The target was the host attachment protein from Parvibaculum.

Target sequence: MKENGDEMAPKKIWILVANGHSGKTYESAKRNEGLREALPYELHMPNPPSGKKGNDDRPGRVHESADVSRHAMEPHSDPEKLAKESFARHVATLLGEEAQKGKFDELVVVASPEFLGDLRDELHGEIRKKIVGEVDKDLTHMKPKELRERVSAELDLLL

Starting binder sequence: MSEEEIRELAEELRRILKKAFESRGEKVEVDVKIVELKNVSKEELNEMVKRAYKEYKPDVIYVVPDPEDDEVYLILLFKKEIGGESQ

Computed backbone of the complex, before any changes:
């Protein structure tokens, strides 16, 4: 009957664990066997170094509030925010490619609160239909066994 | 993972990054650099990733461990605007 890699296997669930600087994917194909790595790599997008101010580097002049020049700046041009949005777009595109290849049936998204918002803005179409749960926590340092237990409990899913 | 498999992965990741930005109308080129790290502990890996970022300033680093022999490949991707927004 079933002619894919794992005959009679239950749905293949991928779990993305990310924050605005890193991401890793895990797979849960069969209950009680734990999580294994899904993609053979981690993604890293370290924060840009202190060059956040572009070219105009003014040493020792860090100021605040009362300065008139503050009203000339656009908050939307924040390099760190743009970088995190770009990272979310990259991650979402990557997951979309893997979903089209049939690598998973369902997706759980575990991400820091702000990055989860960025991911939701980028996850569209077919991949959005595969999302079965979201956890708005940064669990990127959690080991797979603990991760499985935490996510299963938070989402009431059998991982 | 063989060197050939790493190159194929890098090329696929290059295409994906390019696609992610071109879907928003940006014209970009993506360059790739592959760095092989040997006998690196997990603590050292974090430092090596930071060092690679500072030295090469990539837009994304993929960390690809080789489970068989404690080697790690870093795939560095560099996005460059072609058309520029200054038009």
């Amino acid at each position: 009957m079933k002619e894919n890699g794992d005959e009679m296997a239950p749905k293949k669930i991928w779990i993305l664990v990310a924050n605005g600087h890193s991401g890793k994917t895990y797979e849960s194909a069969k209950r009680n066997e734990g999580l294994r790595e899904a993609l053979p790599y981690e993604l890293h997008m370290p924060n840009p170094p202190s060059g956040k101010k572009g070219n105009d580097d003014r040493p020792g002049r860090v100021h605040e509030s009362a300065d008139v020049s503050r009203h000339a700046m656009e908050p939307h041009s924040d390099p760190e925010k743009l970088a995190k949005e770009s990272f979310a777009r990259h991650v979402a595109t990557l997951l979309g490619e893997e979903a089209q290849k049939g690598k998973f049936d369902e997706l759980v998204v575990v991400a820091s609160p702000e990055f989860l918002g960025d991911l939701r803005d980028e996850l569209h179409g077919e991949i959005r239909k595969k999302i079965v749960g979201e956890v708005d926590k940064d669990l990127t340092h959690m080991k797979p066994k603990e991760l499985r237990e935490r996510v299963s409990a938070e989402l009431d899913l059998l991982l | 993972m063989s060197e050939e498999e790493i190159r194929e992965l890098a090329e696929e990741l290059r295409r994906i990054l390019k696609k992610a930005f071109e879907s928003r109308g940006e014209k970009v080129e993506v360059d790739v650099k592959i760095v092989e790290l040997k006998n690196v502990s997990k603590e050292e890996l974090n430092e090596m990733v930071k060092r690679a970022y500072k030295e090469y300033k990539p837009d994304v680093i993929y960390v690809v461990p080789d489970p068989e022999d404690d080697e790690v490949y870093l795939i560095l991707l560099f996005k460059k605007e072609i058309g520029g927004e200054s038009q």

All structures here were modelled rather than measured, so every effect on binding is a prediction.

The first design combined Y53F and Y62H and was far inferior to the starting binder by the score. In the starting model, binder Tyr53 lay along the target loop from Pro46 to Pro49 and hydrogen-bonded to the Asn47 backbone. Binder Tyr62 packed against target Tyr41, Leu43 and His90, with a hydrogen bond to the histidine. The edits removed both hydroxyl groups, but no reliable pose emerged to show what had mattered.

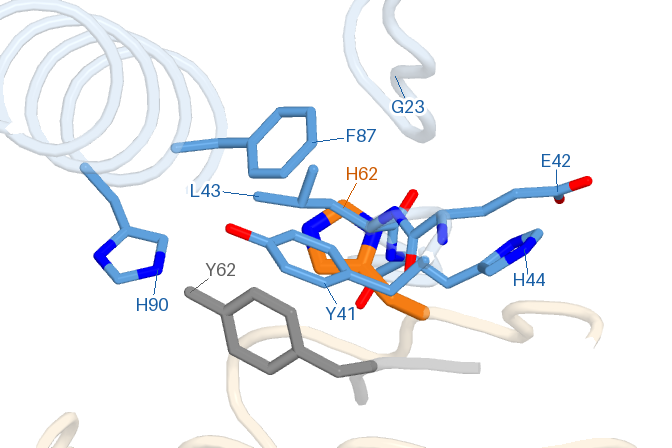
Y62H laid onto the earlier pose near target Tyr41, Leu43 and His90, with the old side chain gray, the new one orange and target residues blue. Only one of the repeated predictions is pictured each time, with dashes for its possible hydrogen bonds; only those that persist from model to model count as bonds in the text.

L17M with A20K, also made from the starting binder, was far inferior by the score. Both positions lay on the binder's first helix, where Leu17 had rested on target His90 and Ala20 on target Arg89 and Thr93. A long, positive lysine may have been awkward beside Arg89, although the model was too uncertain to show this.

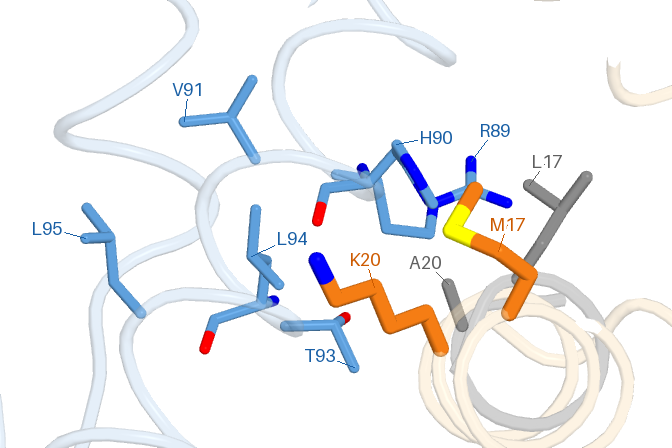
A20K and L17M laid onto the earlier pose near target Arg89, His90 and Thr93.

Pairing I16L with E71K gave an inferior score. Binder Ile16 had packed against Thr93, Leu94 and Glu97 on the target helix, whereas leucine, which branches farther from the backbone, lost Thr93. Binder position 71, on the third strand, made no lasting contact with either side chain. The pose also shifted, and neither edit was kept.

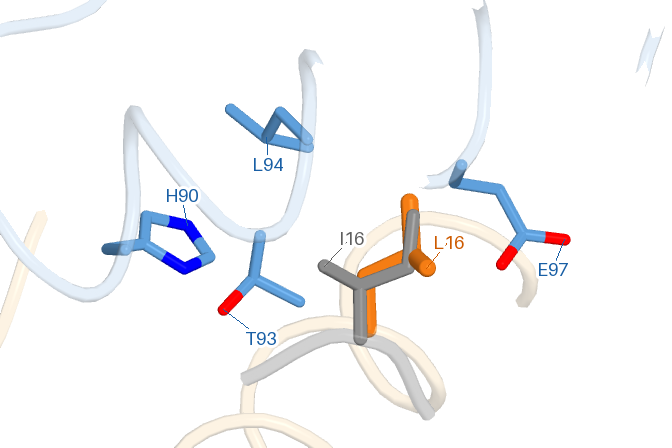
I16L beside target Thr93, Leu94 and Glu97.

The design carrying E26I and Y53F was superior by the score and became the best design so far. Isoleucine in the binder loop gave up the salt bridge from Glu26 to target Arg89 and found no steady partner. On the binder's second helix, Phe53 lost the tyrosine's hydrogen bond and settled against target His44, Met45 and Pro46, a plausible home for a nonpolar ring. The gain could not be assigned to either edit, but it cast suspicion on Y62H in the first design.

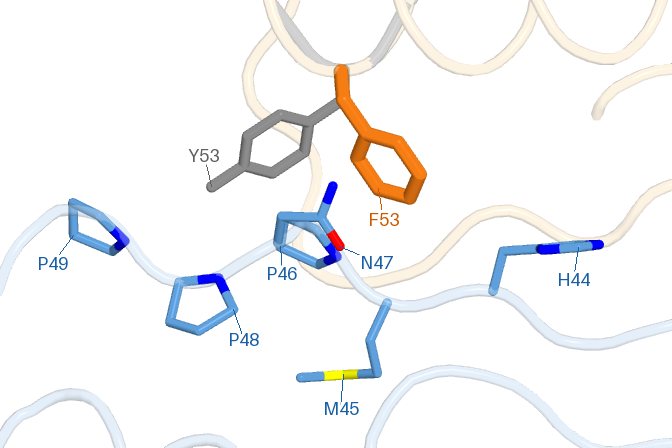
Y53F beside the target segment from His44 to Pro49.

R15Y and A20K together were inferior by the score to this new best. The neutral tyrosine only grazed target Glu97, with which binder Arg15 had formed a salt bridge. Lys20 moved to target His90 and hydrogen-bonded to Ser86, while binder Phe21 lost Ser86 and binder Arg24 lost its salt bridge to target Glu122. The new hydrogen bonding apparently did not repay these losses.

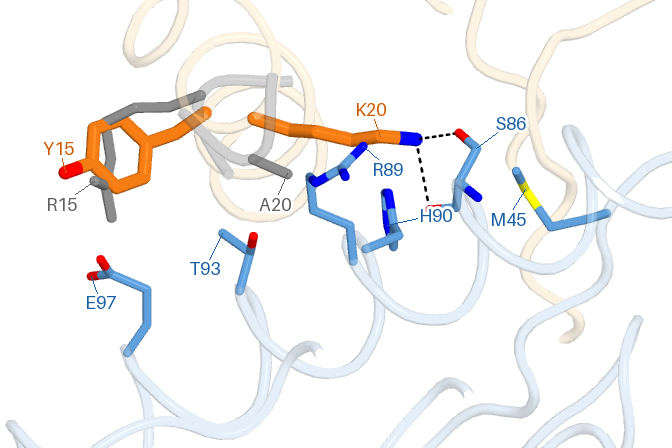
A20K and R15Y with target Ser86, Arg89, His90 and Glu97.

An inferior score also followed R24Y with V60S. Tyrosine at binder position 24 still packed on target Arg89 and removed the pairing of like charges, but it traded the salt bridge to target Glu122 for a hydrogen bond. On the binder's second strand, Val60 had packed on target His90, whereas serine merely brushed it and Leu43, His44 and Met45. A small polar group probably left this largely nonpolar patch underfilled.

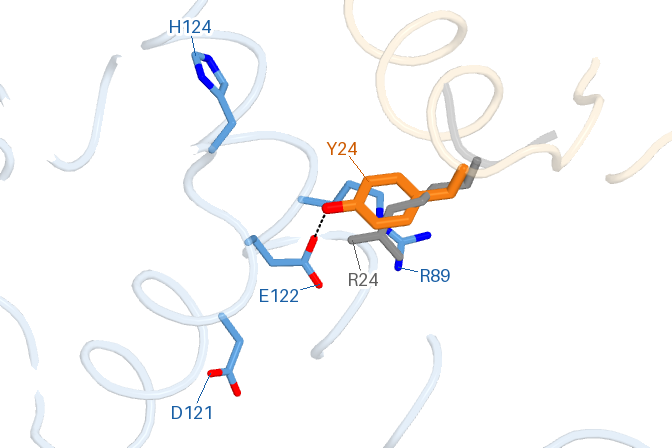
R24Y near target Arg89 and Glu122.

The edits L9I and V64I produced a design that was inferior by the score. Binder position 9, on the first helix, packed on target Tyr41 both before and after. Ile64, on the second strand, also packed on that ring, which valine had scarcely reached. These contacts did not explain the decline.

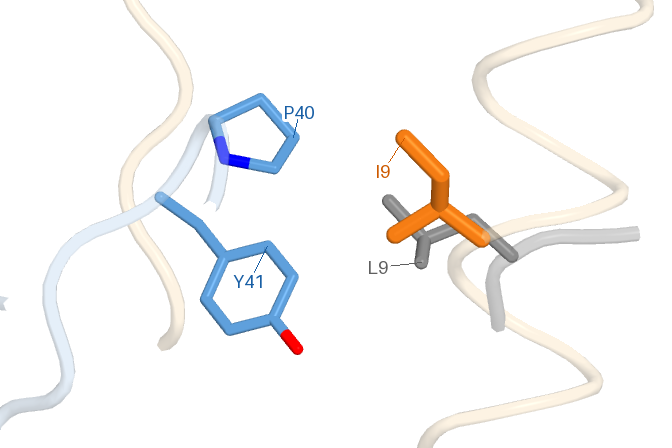
L9I beside target Pro40 and Tyr41.

With F53I and V63L, the score was about level, and the best design so far was retained. Binder Ile53 kept target Pro46 but lost His44 and Met45. Binder Leu63, like valine, packed on target His44 and made a backbone hydrogen bond with Glu42, a strand pairing that needs no particular side chain.

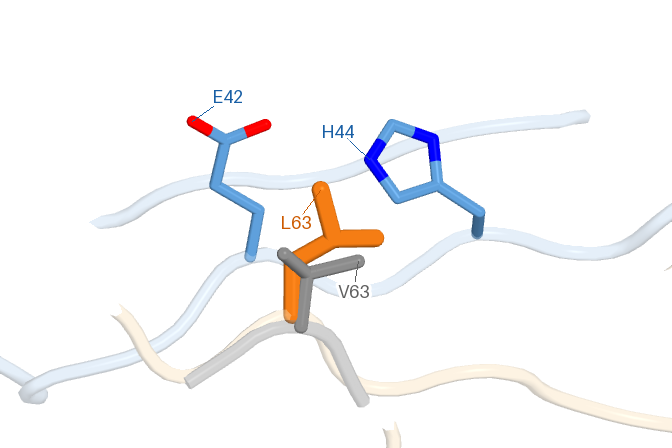
V63L beside target Glu42 and His44.

By the score, A20H with V64W was far inferior. Both edits put rings in place of smaller binder side chains, one facing target Arg89 and Thr93 and the other at the fringe of target Pro40 and Tyr41. Crowding was a possible cause, but the model gave no dependable pose in which to check it.

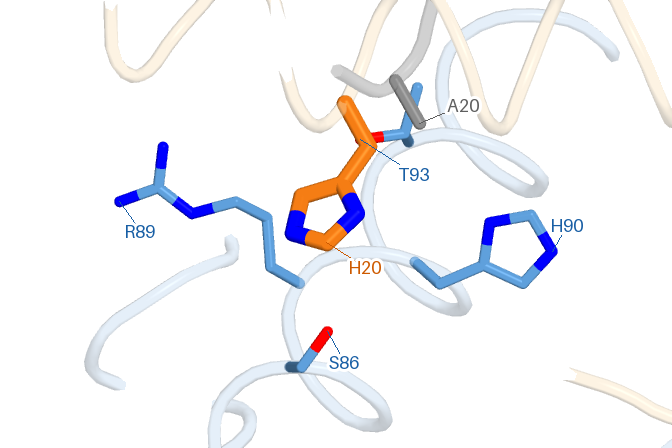
A20H near target Ser86, Arg89, His90 and Thr93.

A20S and V60M were superior by the score, and both were carried forward. Binder Ser20 kept alanine's packing on target Arg89 and Thr93 and added a backbone hydrogen bond to Arg89. Binder Met60 extended beyond target His90 to Met45 and Phe87, and binder Ile16 also gained His90. The long, flexible methionine plausibly filled nonpolar space that valine and serine could not, though its effect was not isolated.

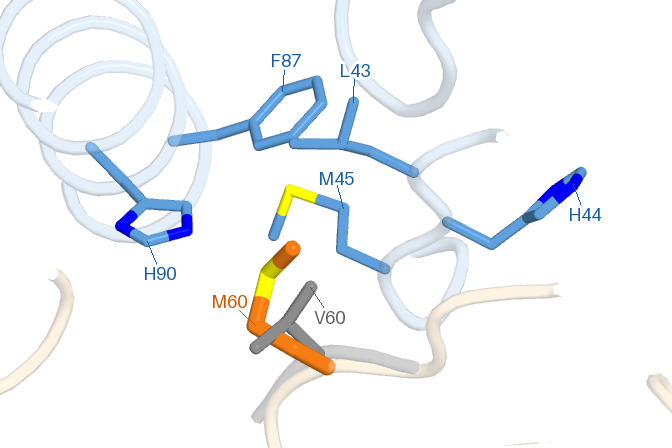
V60M among target Met45, Phe87 and His90.

The combination of Y62A and V63I proved superior by the score and became the best design so far. Binder Ala62 kept only target Tyr41, giving up Leu43 and His90, while Ile63 preserved valine's contacts with target Glu42 and His44. Binder Ser20 now left Arg89 to pack on and hydrogen-bond with target His90. Binder Ile16 lost His90, and Leu9 gained target Pro40. Removing the tyrosine may have let the binder helix reseat, with serine taking over as the histidine's partner.

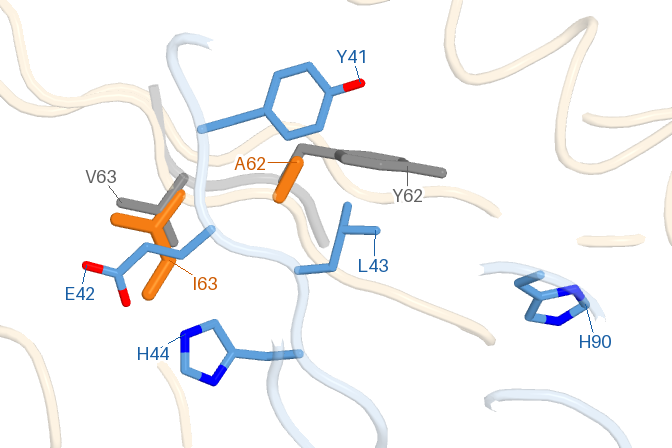
Y62A and V63I beside target Tyr41 to His44 and His90.

L9I with S20Q left the score essentially unchanged and was not adopted. Binder Ile9 matched leucine's packing on target Pro40 and Tyr41. Gln20 exchanged the hydrogen bond to target His90 for bonds to Ser86, and packed on Arg89 and His90. Binder Ile16 and Met60 gained His90 as Phe21 lost it, and binder Ser23 lost its hydrogen bond to Arg89. A longer neutral side chain thus seemed tolerable at position 20.

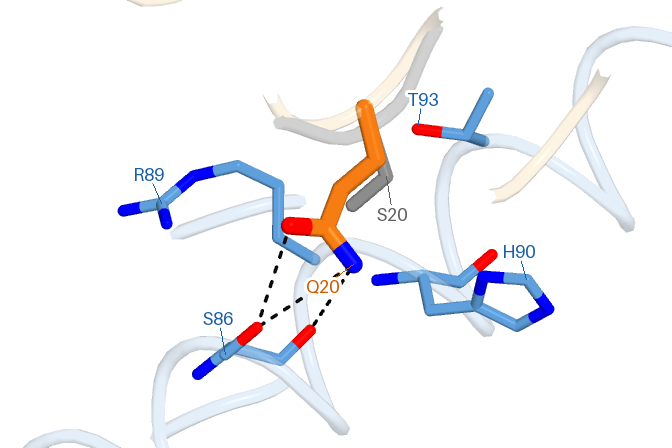
S20Q with target Ser86, Arg89, His90 and Thr93.

The design with V49A and A62F was inferior by the score. Binder position 49, on the second helix, had no persistent target contact before or after. Phe62 reached beyond target Tyr41 to Leu43 and Leu94, but binder Leu9 lost target Pro40 and Ser23 lost Arg89. The ring may have disturbed the helix's seating despite its extra packing, or the smaller residue at 49 may have loosened the binder itself.

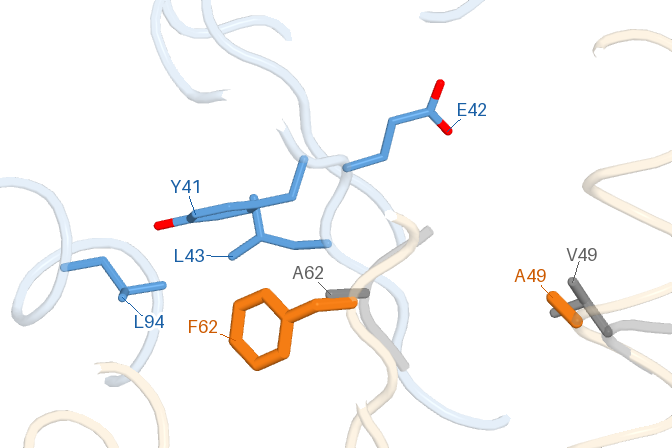
A62F and V49A with target Tyr41, Leu43 and Leu94.

Restoring two starting residues through F53Y and I63V gave an inferior score. Binder Tyr53 touched only target Pro46, without phenylalanine's packing on His44 and Met45. Val63 kept isoleucine's contacts, while binder Leu9 lost target Pro40. Since Ile53 had lost the same packing at little apparent cost, the tyrosine's hydroxyl or the smaller residue at 63 may have mattered more.

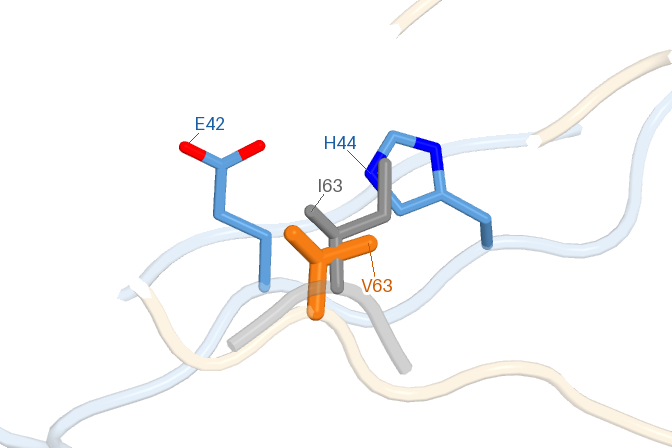
I63V beside target Glu42 and His44.

I16V and I63L were roughly equal by the score to the best design so far, which stayed in place. Binder Val16, branched like isoleucine, held both target Thr93 and Leu94. Leu63 kept the backbone bond to target Glu42 but moved its packing from His44 to Glu42, and binder Val49 picked up His44, perhaps in compensation.

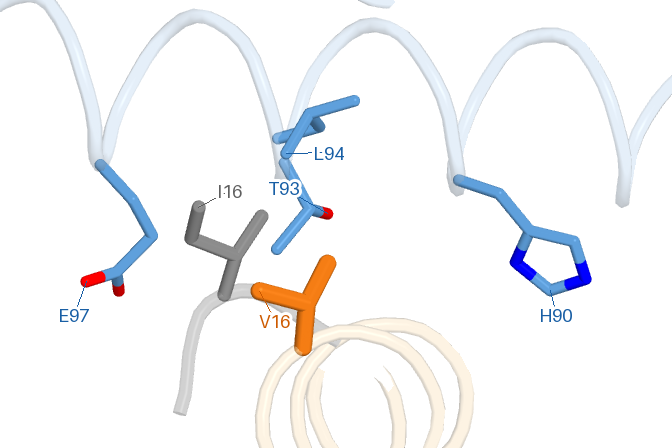
I16V beside target Thr93 and Leu94.

S20A with F53W was far inferior by the score. Without a hydroxyl, binder Ala20 lost the hydrogen bond to target His90, and its packing moved from Thr93 toward Arg89. Binder Trp53 met the same target residues as phenylalanine, His44 to Pro46. Binder Leu9 lost target Pro40, and Phe21 lost His90 as Ile16 and Met60 gained it. The missing hydrogen bond was the clearest change, but the bulkier ring could also have contributed.

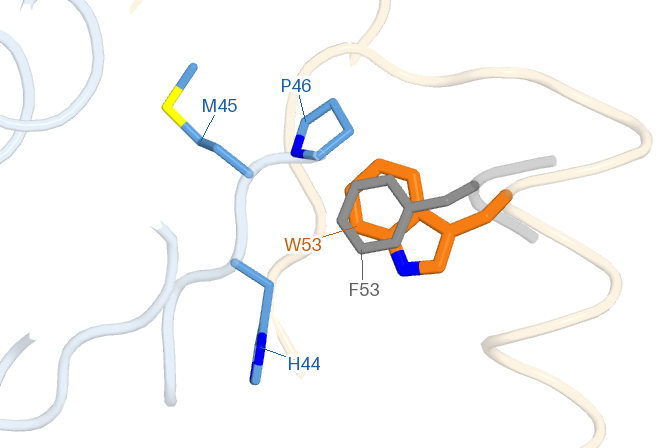
F53W against target His44, Met45 and Pro46.

The pair R24H and I61V made little difference to the score and was not kept. Binder His24 still packed on target Arg89 and replaced the close like charges with a hydrogen bond, possibly offset by binder Ser23 losing its own bond to that arginine. Val61, on the binder's second strand, retained the backbone hydrogen bond to target His44.

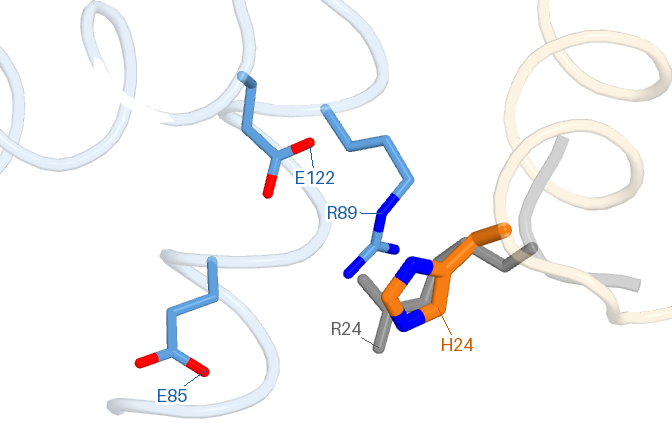
R24H near target Glu85, Arg89 and Glu122.

The best design overall carried A20S, E26I, Y53F, V60M, Y62A and V63I. It was far superior to the starting binder by the score, and its interface was predicted with confidence.

Final binder sequence: MSEEEIRELAEELRRILKKSFESRGIKVEVDVKIVELKNVSKEELNEMVKRAFKEYKPDMIAIVPDPEDDEVYLILLFKKEIGGESQ

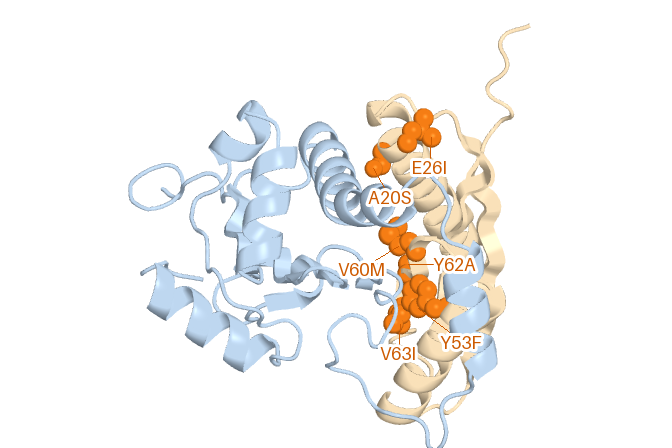
The whole final complex, with the target pale blue, the binder pale orange and side chains differing from the start as orange spheres.

Taken together, the predictions favored a binder that paired with the target's strand while laying a helix along the target's helix. Binder positions 61 and 63 supplied backbone hydrogen bonds to target His44 and Glu42 and accepted branched aliphatic residues, with isoleucine at both in the best design. Around this pairing, the models favored phenylalanine at 53 against target His44 to Pro46, methionine at 60 against Leu43 and Met45, and a small alanine at 62 beside Tyr41.

On the binder helix, the favored arrangement placed Leu9 and Leu13 on target Tyr41, isoleucine or valine at 16 on Thr93 and Leu94, and Leu17 and Phe21 on His90. Position 20 did best with a neutral hydrogen-bonding side chain, serine or glutamine. At the edge, binder Arg15 and Lys19 paired with target Glu97, and binder Glu12 with target Lys101.

The predictions argued against lysine or histidine at binder position 20, serine at 60, rings at 62, larger residues at 64, tyrosine or tryptophan at 53, and removing the charge at 15. Because every design changed two residues, these preferences remained inferences from paired edits.